# Mutating a minibinder against guanylate kinase

The target is guanylate kinase from Bacillota.

Target sequence: MERRGLLFVISGPAGAGKSMIAKKLVEKYPDVGLSVSCTTRAPRPGEIDGVHYHFVSEERFEELVQRGEFYEWAYVHQNRYGTLRRTVQEQLAQGHDLILEIDVQGCLQAMEQDSEVTGIFVCPPSRENIEKRLRGRGTEGEDALKIRLHNAAREVEQAYRYDYIIVHEDWDAVPDALDRAIEQAYAIITAMRLKTKHSMRFLNALSQSLKRE

Starting binder sequence: MEELALPYKDPAEKKAYQEELKKLIEKGLKEGMTAEEFEKEAEEYLIENDPSHTKYVLQEAVDYYLENK

Predicted starting complex, target first:
């Protein structure tokens, strides 16, 4: 039964593991994908427009920014990158289910603007866990760590506005914590696919078939 | 070497990531890493720390590495 694709927006504080979960999820389950981002960077050899990125001029990117066409964008070093609303909507129209990893404000905006968007917030299991992850390489000063923990707290304050919470357990205490988080994310996706409204074409055809003879 | 400008608004957070990525770049240059070897190291760091815009930052870090190799 063909249907419009579903959009899942994922966010969480730095150190929660949201990027690893999103990456591993789409690697393991190719029936859900990532949005194709827009960039002002020149393509490298082998990169294909519309496949790896939508490559645009700086002038075009700025026009799109001015029109509010991005879910999110960032200026990184010498180039701009972003997630276009139109690109996401076109992929969904083709029946592709998509994961969009963006910041909290982008997720809240997407969910507010479209009730069909499913929000997933990835949490660390404790302050101690996120502090351990943020200290990882051991090069960070106490002032910087304090700011990062404060930012994480502000982001967690918004978690109640999401549809689902995934707690990324401490893998020292829970041996398959990442695998469990990936399976929880995929369970949410498969559950949302089964909502009645996504089967109406099938149900109408079945009902017609059962009534005729 | 030109500073790798990152998209983070918090100055302390930006500085921490810039310093660590600079260390990874310098290590890669000193050890003669291929672009693929460097990308793997940088990706591992970024995913483990899980900052915002990880995929964008990774791409610019790789380009920066190649321009200085």

All structures and binding outcomes here are computer predictions, not measurements.

## 1. E60T and E67M

In the binder's third helix, E60 lies against target V76, H77, N79 and Y81, hydrogen bonding to the last two, while E67 has no steady partner. Is E60T with E67M expected to enhance or reduce affinity?

It is expected to reduce it greatly, and the parent sequence stays. No reliable bound structure emerges. Lost hydrogen bonds or a poorly fitting branched threonine could be responsible, but this round cannot separate the two mutations.

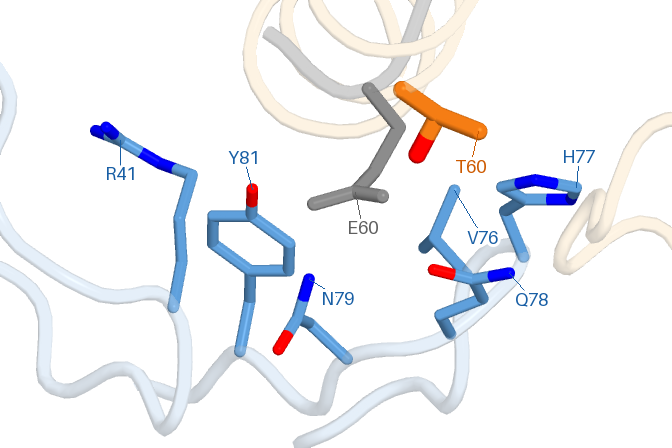
E60T beside target V76, H77, N79 and Y81, with the old side chain gray, the new one orange and target residues blue. Only one of the repeated predictions is pictured each time, with dashes for its possible hydrogen bonds; the text follows the consensus of the predictions, so the two can differ.

## 2. E3L

Binder E3, in the opening loop, hydrogen bonds to target H77 through its backbone. With E3L, would the binder be predicted to hold the target more firmly?

No, about as firmly as before, so E3 stays. Leucine only grazes H77, which suggests that the original bond contributes little.

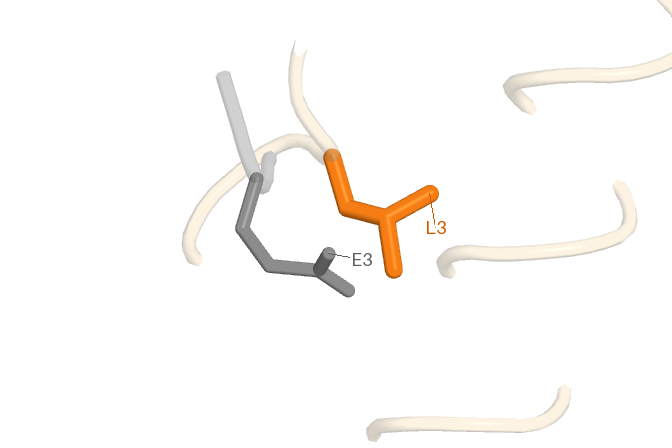
E3L, with no target residue near enough to be drawn.

## 3. E60G

Binder E60 rests on target V76 and H77 and hydrogen bonds to N79 and Y81. Is the E60G variant, which removes the side chain, worth pursuing for binding?

Yes, it is predicted to bind better and becomes the parent sequence. Glycine only brushes target V76, H77 and Y81. Binder A5 now nestles against target Y75 and H77, and binder E67 gains a hydrogen bond to H77, though binder E3 and A5 each lose one to it. Removing bulk may let the surrounding residues settle more favorably.

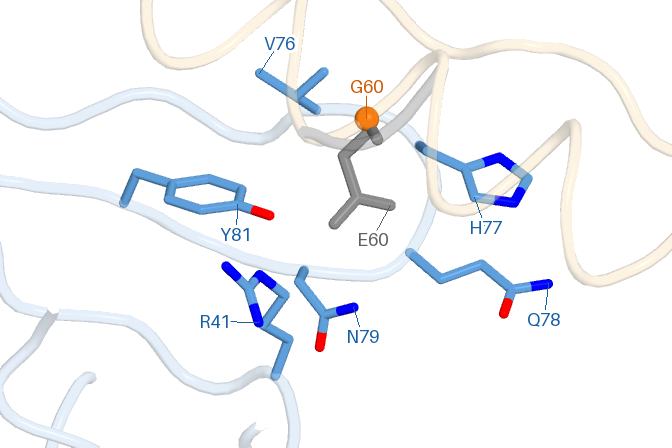
E60G beside target V76, H77, N79 and Y81.

## 4. A5V

Binder A5 sits against target Y75 and H77, sharing a backbone-to-backbone hydrogen bond with H77. Is A5V expected to be affinity-enhancing or affinity-reducing?

It is expected to be neither, and alanine remains. Valine makes the same contacts, so the backbone's placement probably matters more here than a little extra nonpolar surface.

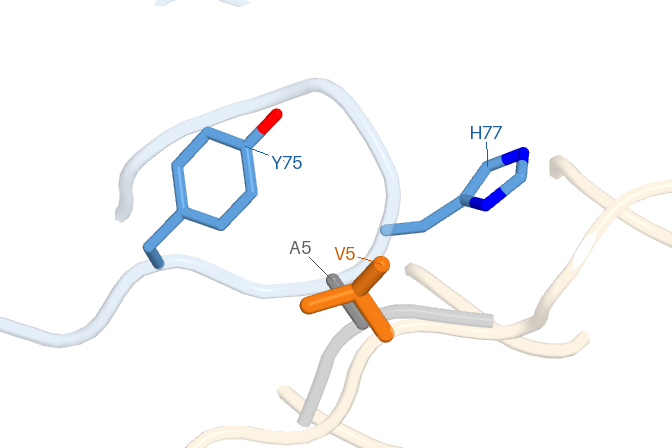
A5V next to target Y75 and H77.

## 5. Y64L

Y64, in the binder's third helix, leans on target H77. Would Y64L give the binder a firmer predicted hold?

Yes, a firmer one, and the mutation is carried forward. Leucine also leans on H77, so the contacts alone do not explain the gain. A smaller, wholly nonpolar side chain may fit the histidine ring better, and leucine generally favors helices.

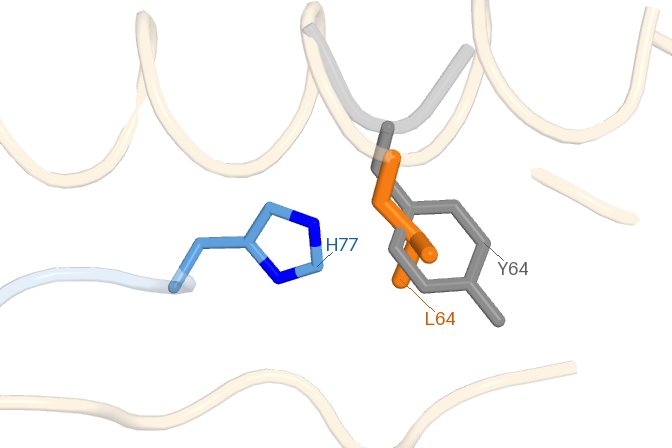
Y64L next to target H77.

## 6. E67Q

Near the end of the third helix, binder E67 now touches target H77 and hydrogen bonds to it. Is the E67Q variant worth pursuing?

No, it is predicted to bind far worse and is dropped. Glutamine finds no steady contact, and the binder shifts. Binder Y17 leaves target R148, and binder E43 loses its salt bridge to target K23. Since the two side chains are similar in size, the carboxylate probably helps hold the binder's orientation.

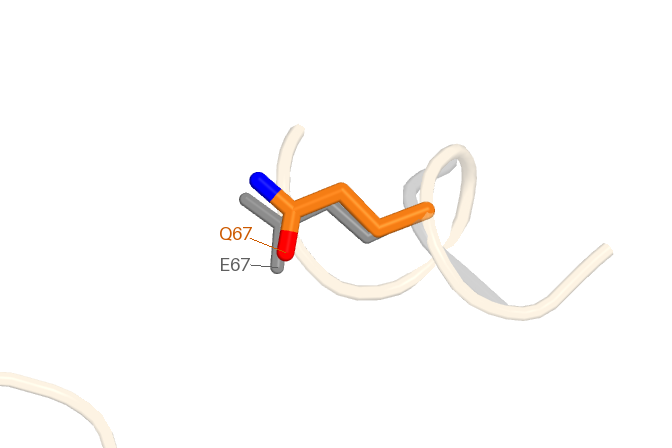
E67Q, with no target residue close enough to be shown.

## 7. H53I and V57R

Binder H53, in the loop before the third helix, rests on target A74, while binder V57 in that helix grazes target V76. Is H53I with V57R expected to raise or lower affinity?

The pair is expected to lower it sharply, and neither is kept. The variant has no dependable placement on the target. A long, charged arginine may suit this small nonpolar patch poorly, but losing the histidine could matter as much.

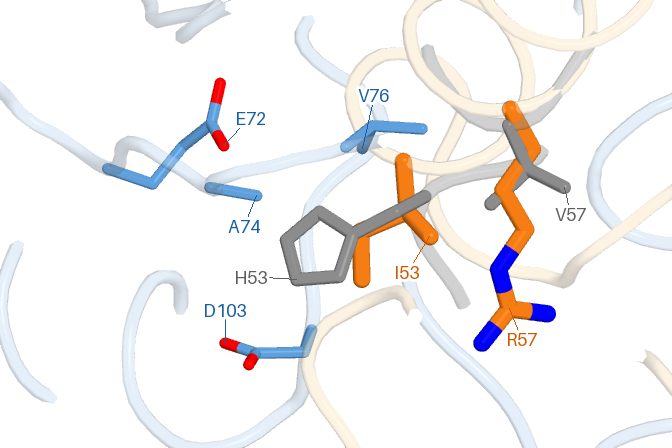
H53I and V57R near target E72, A74, V76 and D103.

## 8. E13K

E13, in the binder's first helix, lightly touches target R148 and N151. With E13K, would the modelled binder hold on more firmly?

No, much less firmly, so E13 stays. Lysine still skims R148, but binder D10 loses contact with target I147, as does binder Y17 with R148. Placing a positive charge beside the arginine plausibly pushes this part of the binder away, even though the direct contact is slight.

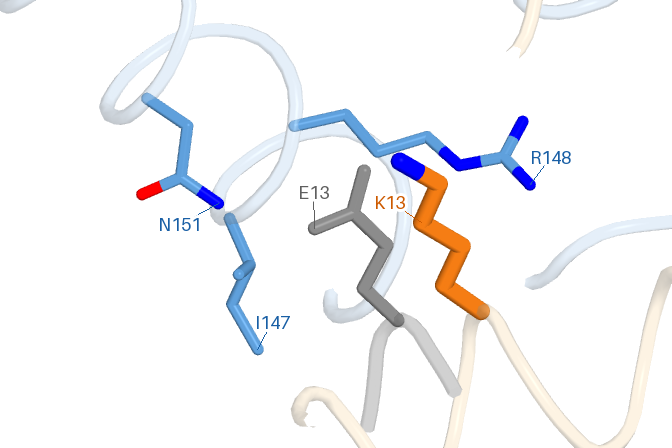
E13K near target I147, R148 and N151.

## 9. E20R and Y56F

Binder E20, in the first helix, brushes target T139 and E140. Binder Y56, in the third, hydrogen bonds to target S37, E72 and T83 and lies against E72, Y81 and G82. Is a variant with E20R and Y56F worth pursuing?

No, its predicted binding is far worse, and the parent sequence stands. No convincing complex forms. Either the charge reversal or the missing hydroxyl could account for this.

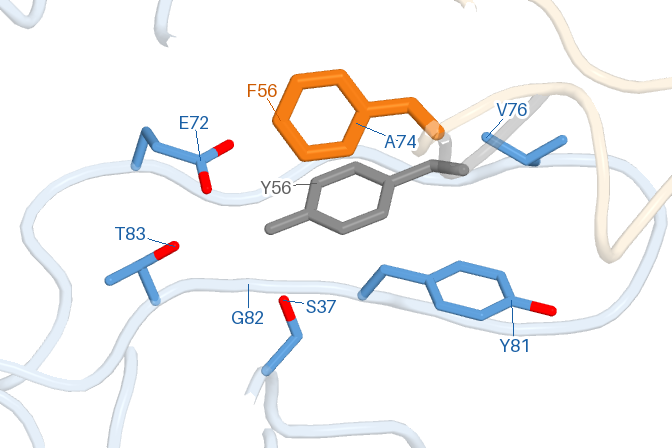
Y56F among target S37, E72, Y81, G82 and T83.

## 10. Y56F

Binder Y56 offers its hydroxyl to target S37, E72 and T83. Is Y56F alone expected to enhance or reduce affinity?

It is expected to reduce it greatly, so tyrosine stays. Again the binder has no reliable placement, this time with E20 intact. Phenylalanine keeps the ring and lacks only the hydroxyl, which can both donate and accept hydrogen bonds. That group appears to anchor the binder in this polar pocket.

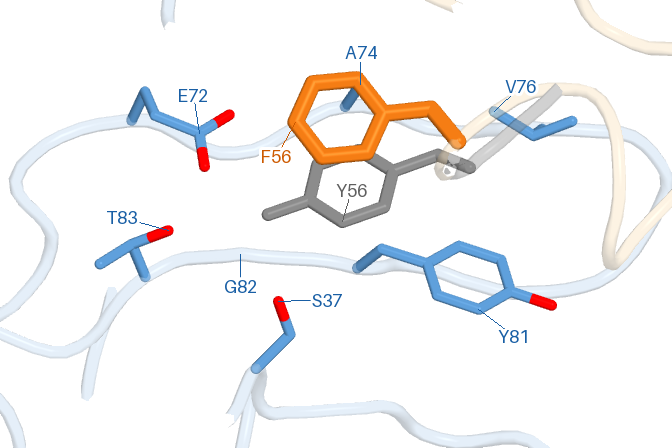
Y56F alone, with target S37, E72, Y81 and T83.

## 11. L64H

Binder L64 sits against target H77. Would L64H be expected to tighten the binder's grip?

No, the predicted grip is weaker, and leucine is retained. Histidine still meets H77, so no lost contact explains the result. Both tyrosine and histidine trail leucine here, suggesting that an aliphatic side chain suits the spot better than a ring bearing polar atoms.

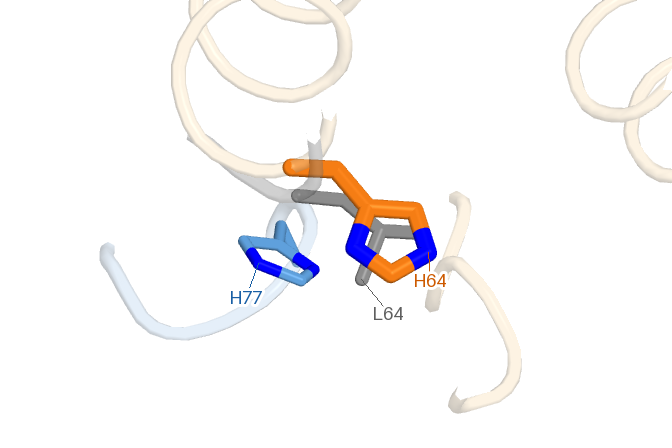
L64H beside target H77.

## 12. G60V

Binder G60 makes only glancing contact with target V76, H77 and Y81. Is the G60V variant worth taking further?

No, it is predicted to bind far worse, and glycine stays. No trustworthy bound structure results, as with the threonine variant in round 1. Both residues branch right next to the backbone and may crowd the target, whereas glutamate can bend aside and glycine needs almost no room.

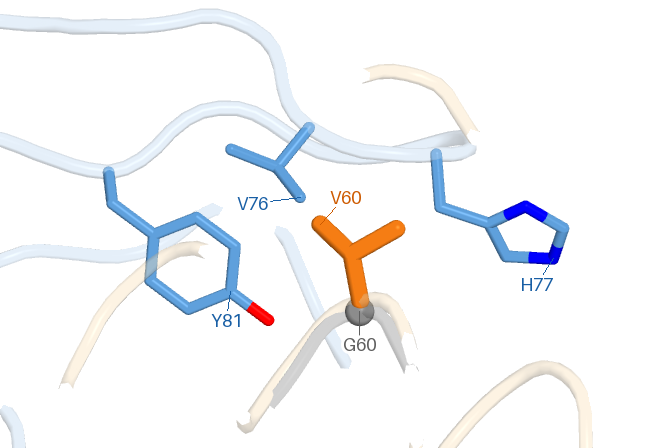
G60V facing target V76, H77 and Y81.

## 13. D50S

Binder D50, in the loop after the second helix, nestles against target G15, G17 and K18. It hydrogen bonds to G17, K18 and S19 and forms a salt bridge with K18. Is D50S expected to strengthen or weaken binding?

It is expected to do neither, so D50 remains. Serine loses the salt bridge but still touches G17 and bonds to the backbone of K18 and S19, while binder T54 gains a hydrogen bond to S19. That bond, along with relief from repulsion by target E101, may offset the loss.

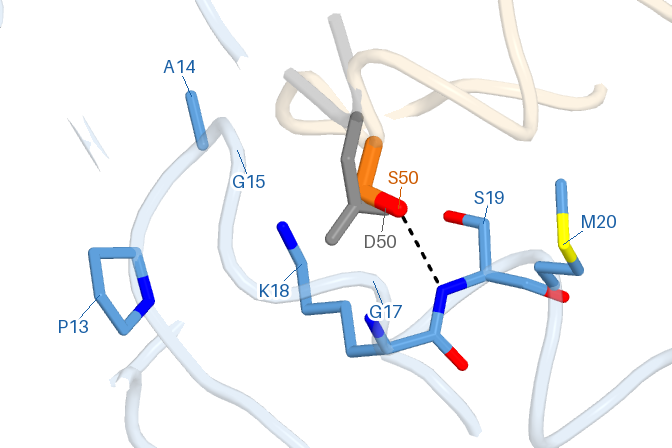
D50S beside target G15, G17, K18 and S19.

## 14. Q59W

Q59, in the binder's third helix, hydrogen bonds to target R41 and R44 and rests on Y81. With Q59W, would the binder be predicted to hold on more firmly?

No, far less firmly, and the mutation is set aside. The variant finds no dependable position. Tryptophan is probably too bulky for the site, and it lacks the side-chain oxygen with which glutamine accepts bonds from arginine.

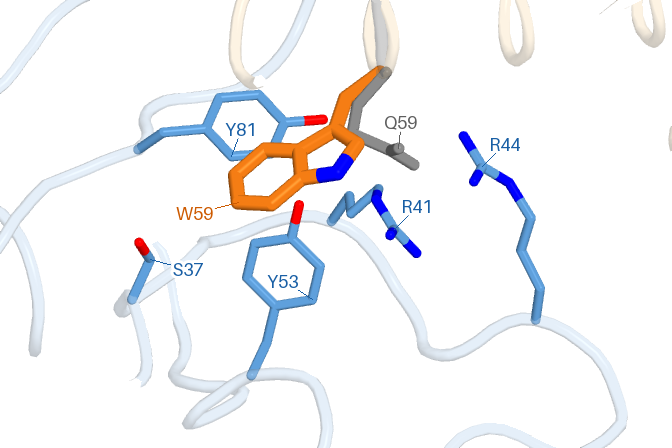
Q59W among target S37, R41, R44, Y53 and Y81.

## 15. A16F and Q59D

Binder A16, in the first helix, touches target E140, while binder Q59 bonds to target R41 and R44. Is the variant with A16F and Q59D worth pursuing?

Yes, it is predicted to bind better, and both mutations enter the parent sequence. F16 lies against target T139 and R148. D59 forms salt bridges with both R41 and R44, hydrogen bonds to target Y81 and touches Y53. These gains seem to outweigh the nearby negative charge of target E47 and the contacts lost by binder D10 and Y17 with target I147 and R148. Neither mutation is tested alone, so the credit cannot be divided.

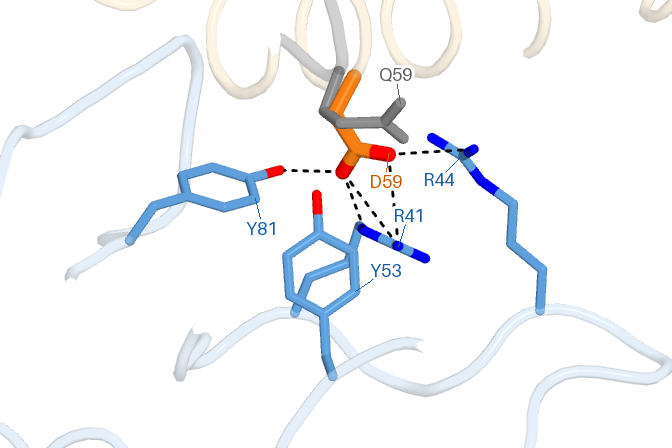
Q59D among target R41, R44, Y53 and Y81.

## 16. P7S

P7, in the binder's opening loop, sits on target A74 and V76. Is P7S expected to be affinity-enhancing or affinity-reducing?

It is expected to be reducing, and proline stays. Serine instead touches target Y75 and hydrogen bonds to its backbone, while binder E48 gains a salt bridge with target R137. These polar contacts apparently cannot replace proline's nonpolar fit or its stiffening of the loop.

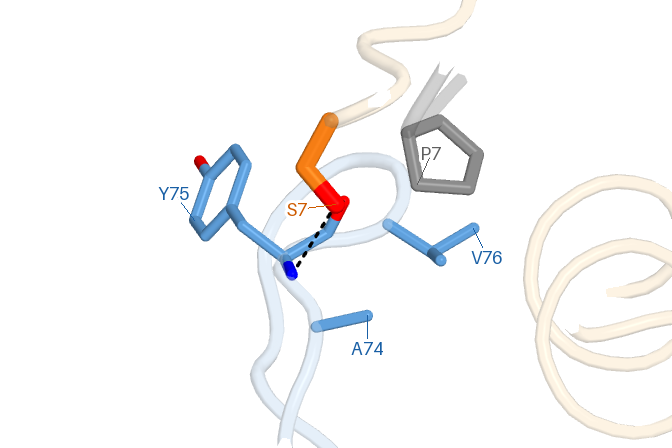
P7S alongside target A74, Y75 and V76.

## 17. E48Q

E48, in the binder's second helix, only just reaches target R133 and R137. Would E48Q make the predicted hold any firmer?

No, it is about as firm as before, and E48 is kept. Glutamine skims the same arginines, suggesting that a charge at this fringe of the interface adds little.

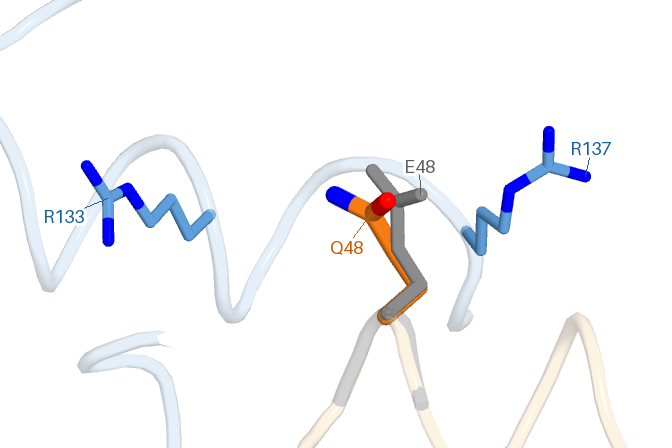
E48Q near target R133 and R137.

## What this target wants from a binder

The best design comes from round 15. It carries A16F, Q59D, E60G and Y64L, has a confidently modelled interface and is predicted to bind far better than the start.

Final sequence: MEELALPYKDPAEKKFYQEELKKLIEKGLKEGMTAEEFEKEAEEYLIENDPSHTKYVLDGAVDLYLENK

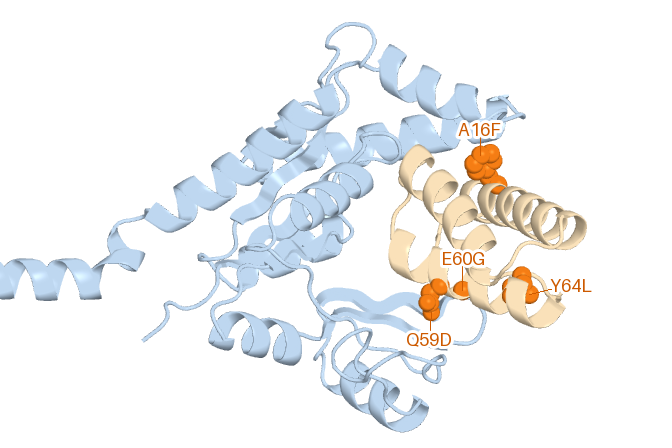
The final complex, with the target pale blue, the binder pale orange and side chains that differ from the start as orange spheres.

The predictions favor an interface built around the binder's third helix: tyrosine at 56 to bond with target S37, E72 and T83, glycine at 60 to leave room, and leucine at 64 and glutamate at 67 against target H77. They also favor aspartate at 59, facing target R41 and R44, together with phenylalanine at 16 against target T139 and R148. In the binder's loops, proline at 7 suits target A74 and V76, and either aspartate or serine at 50 serves the backbone around target K18.

They disfavor removing the Y56 hydroxyl or the E67 charge, and placing a branched side chain at binder position 60, tryptophan at 59, histidine at 64, serine at 7 or lysine at 13. H53I with V57R is likewise a pair to avoid.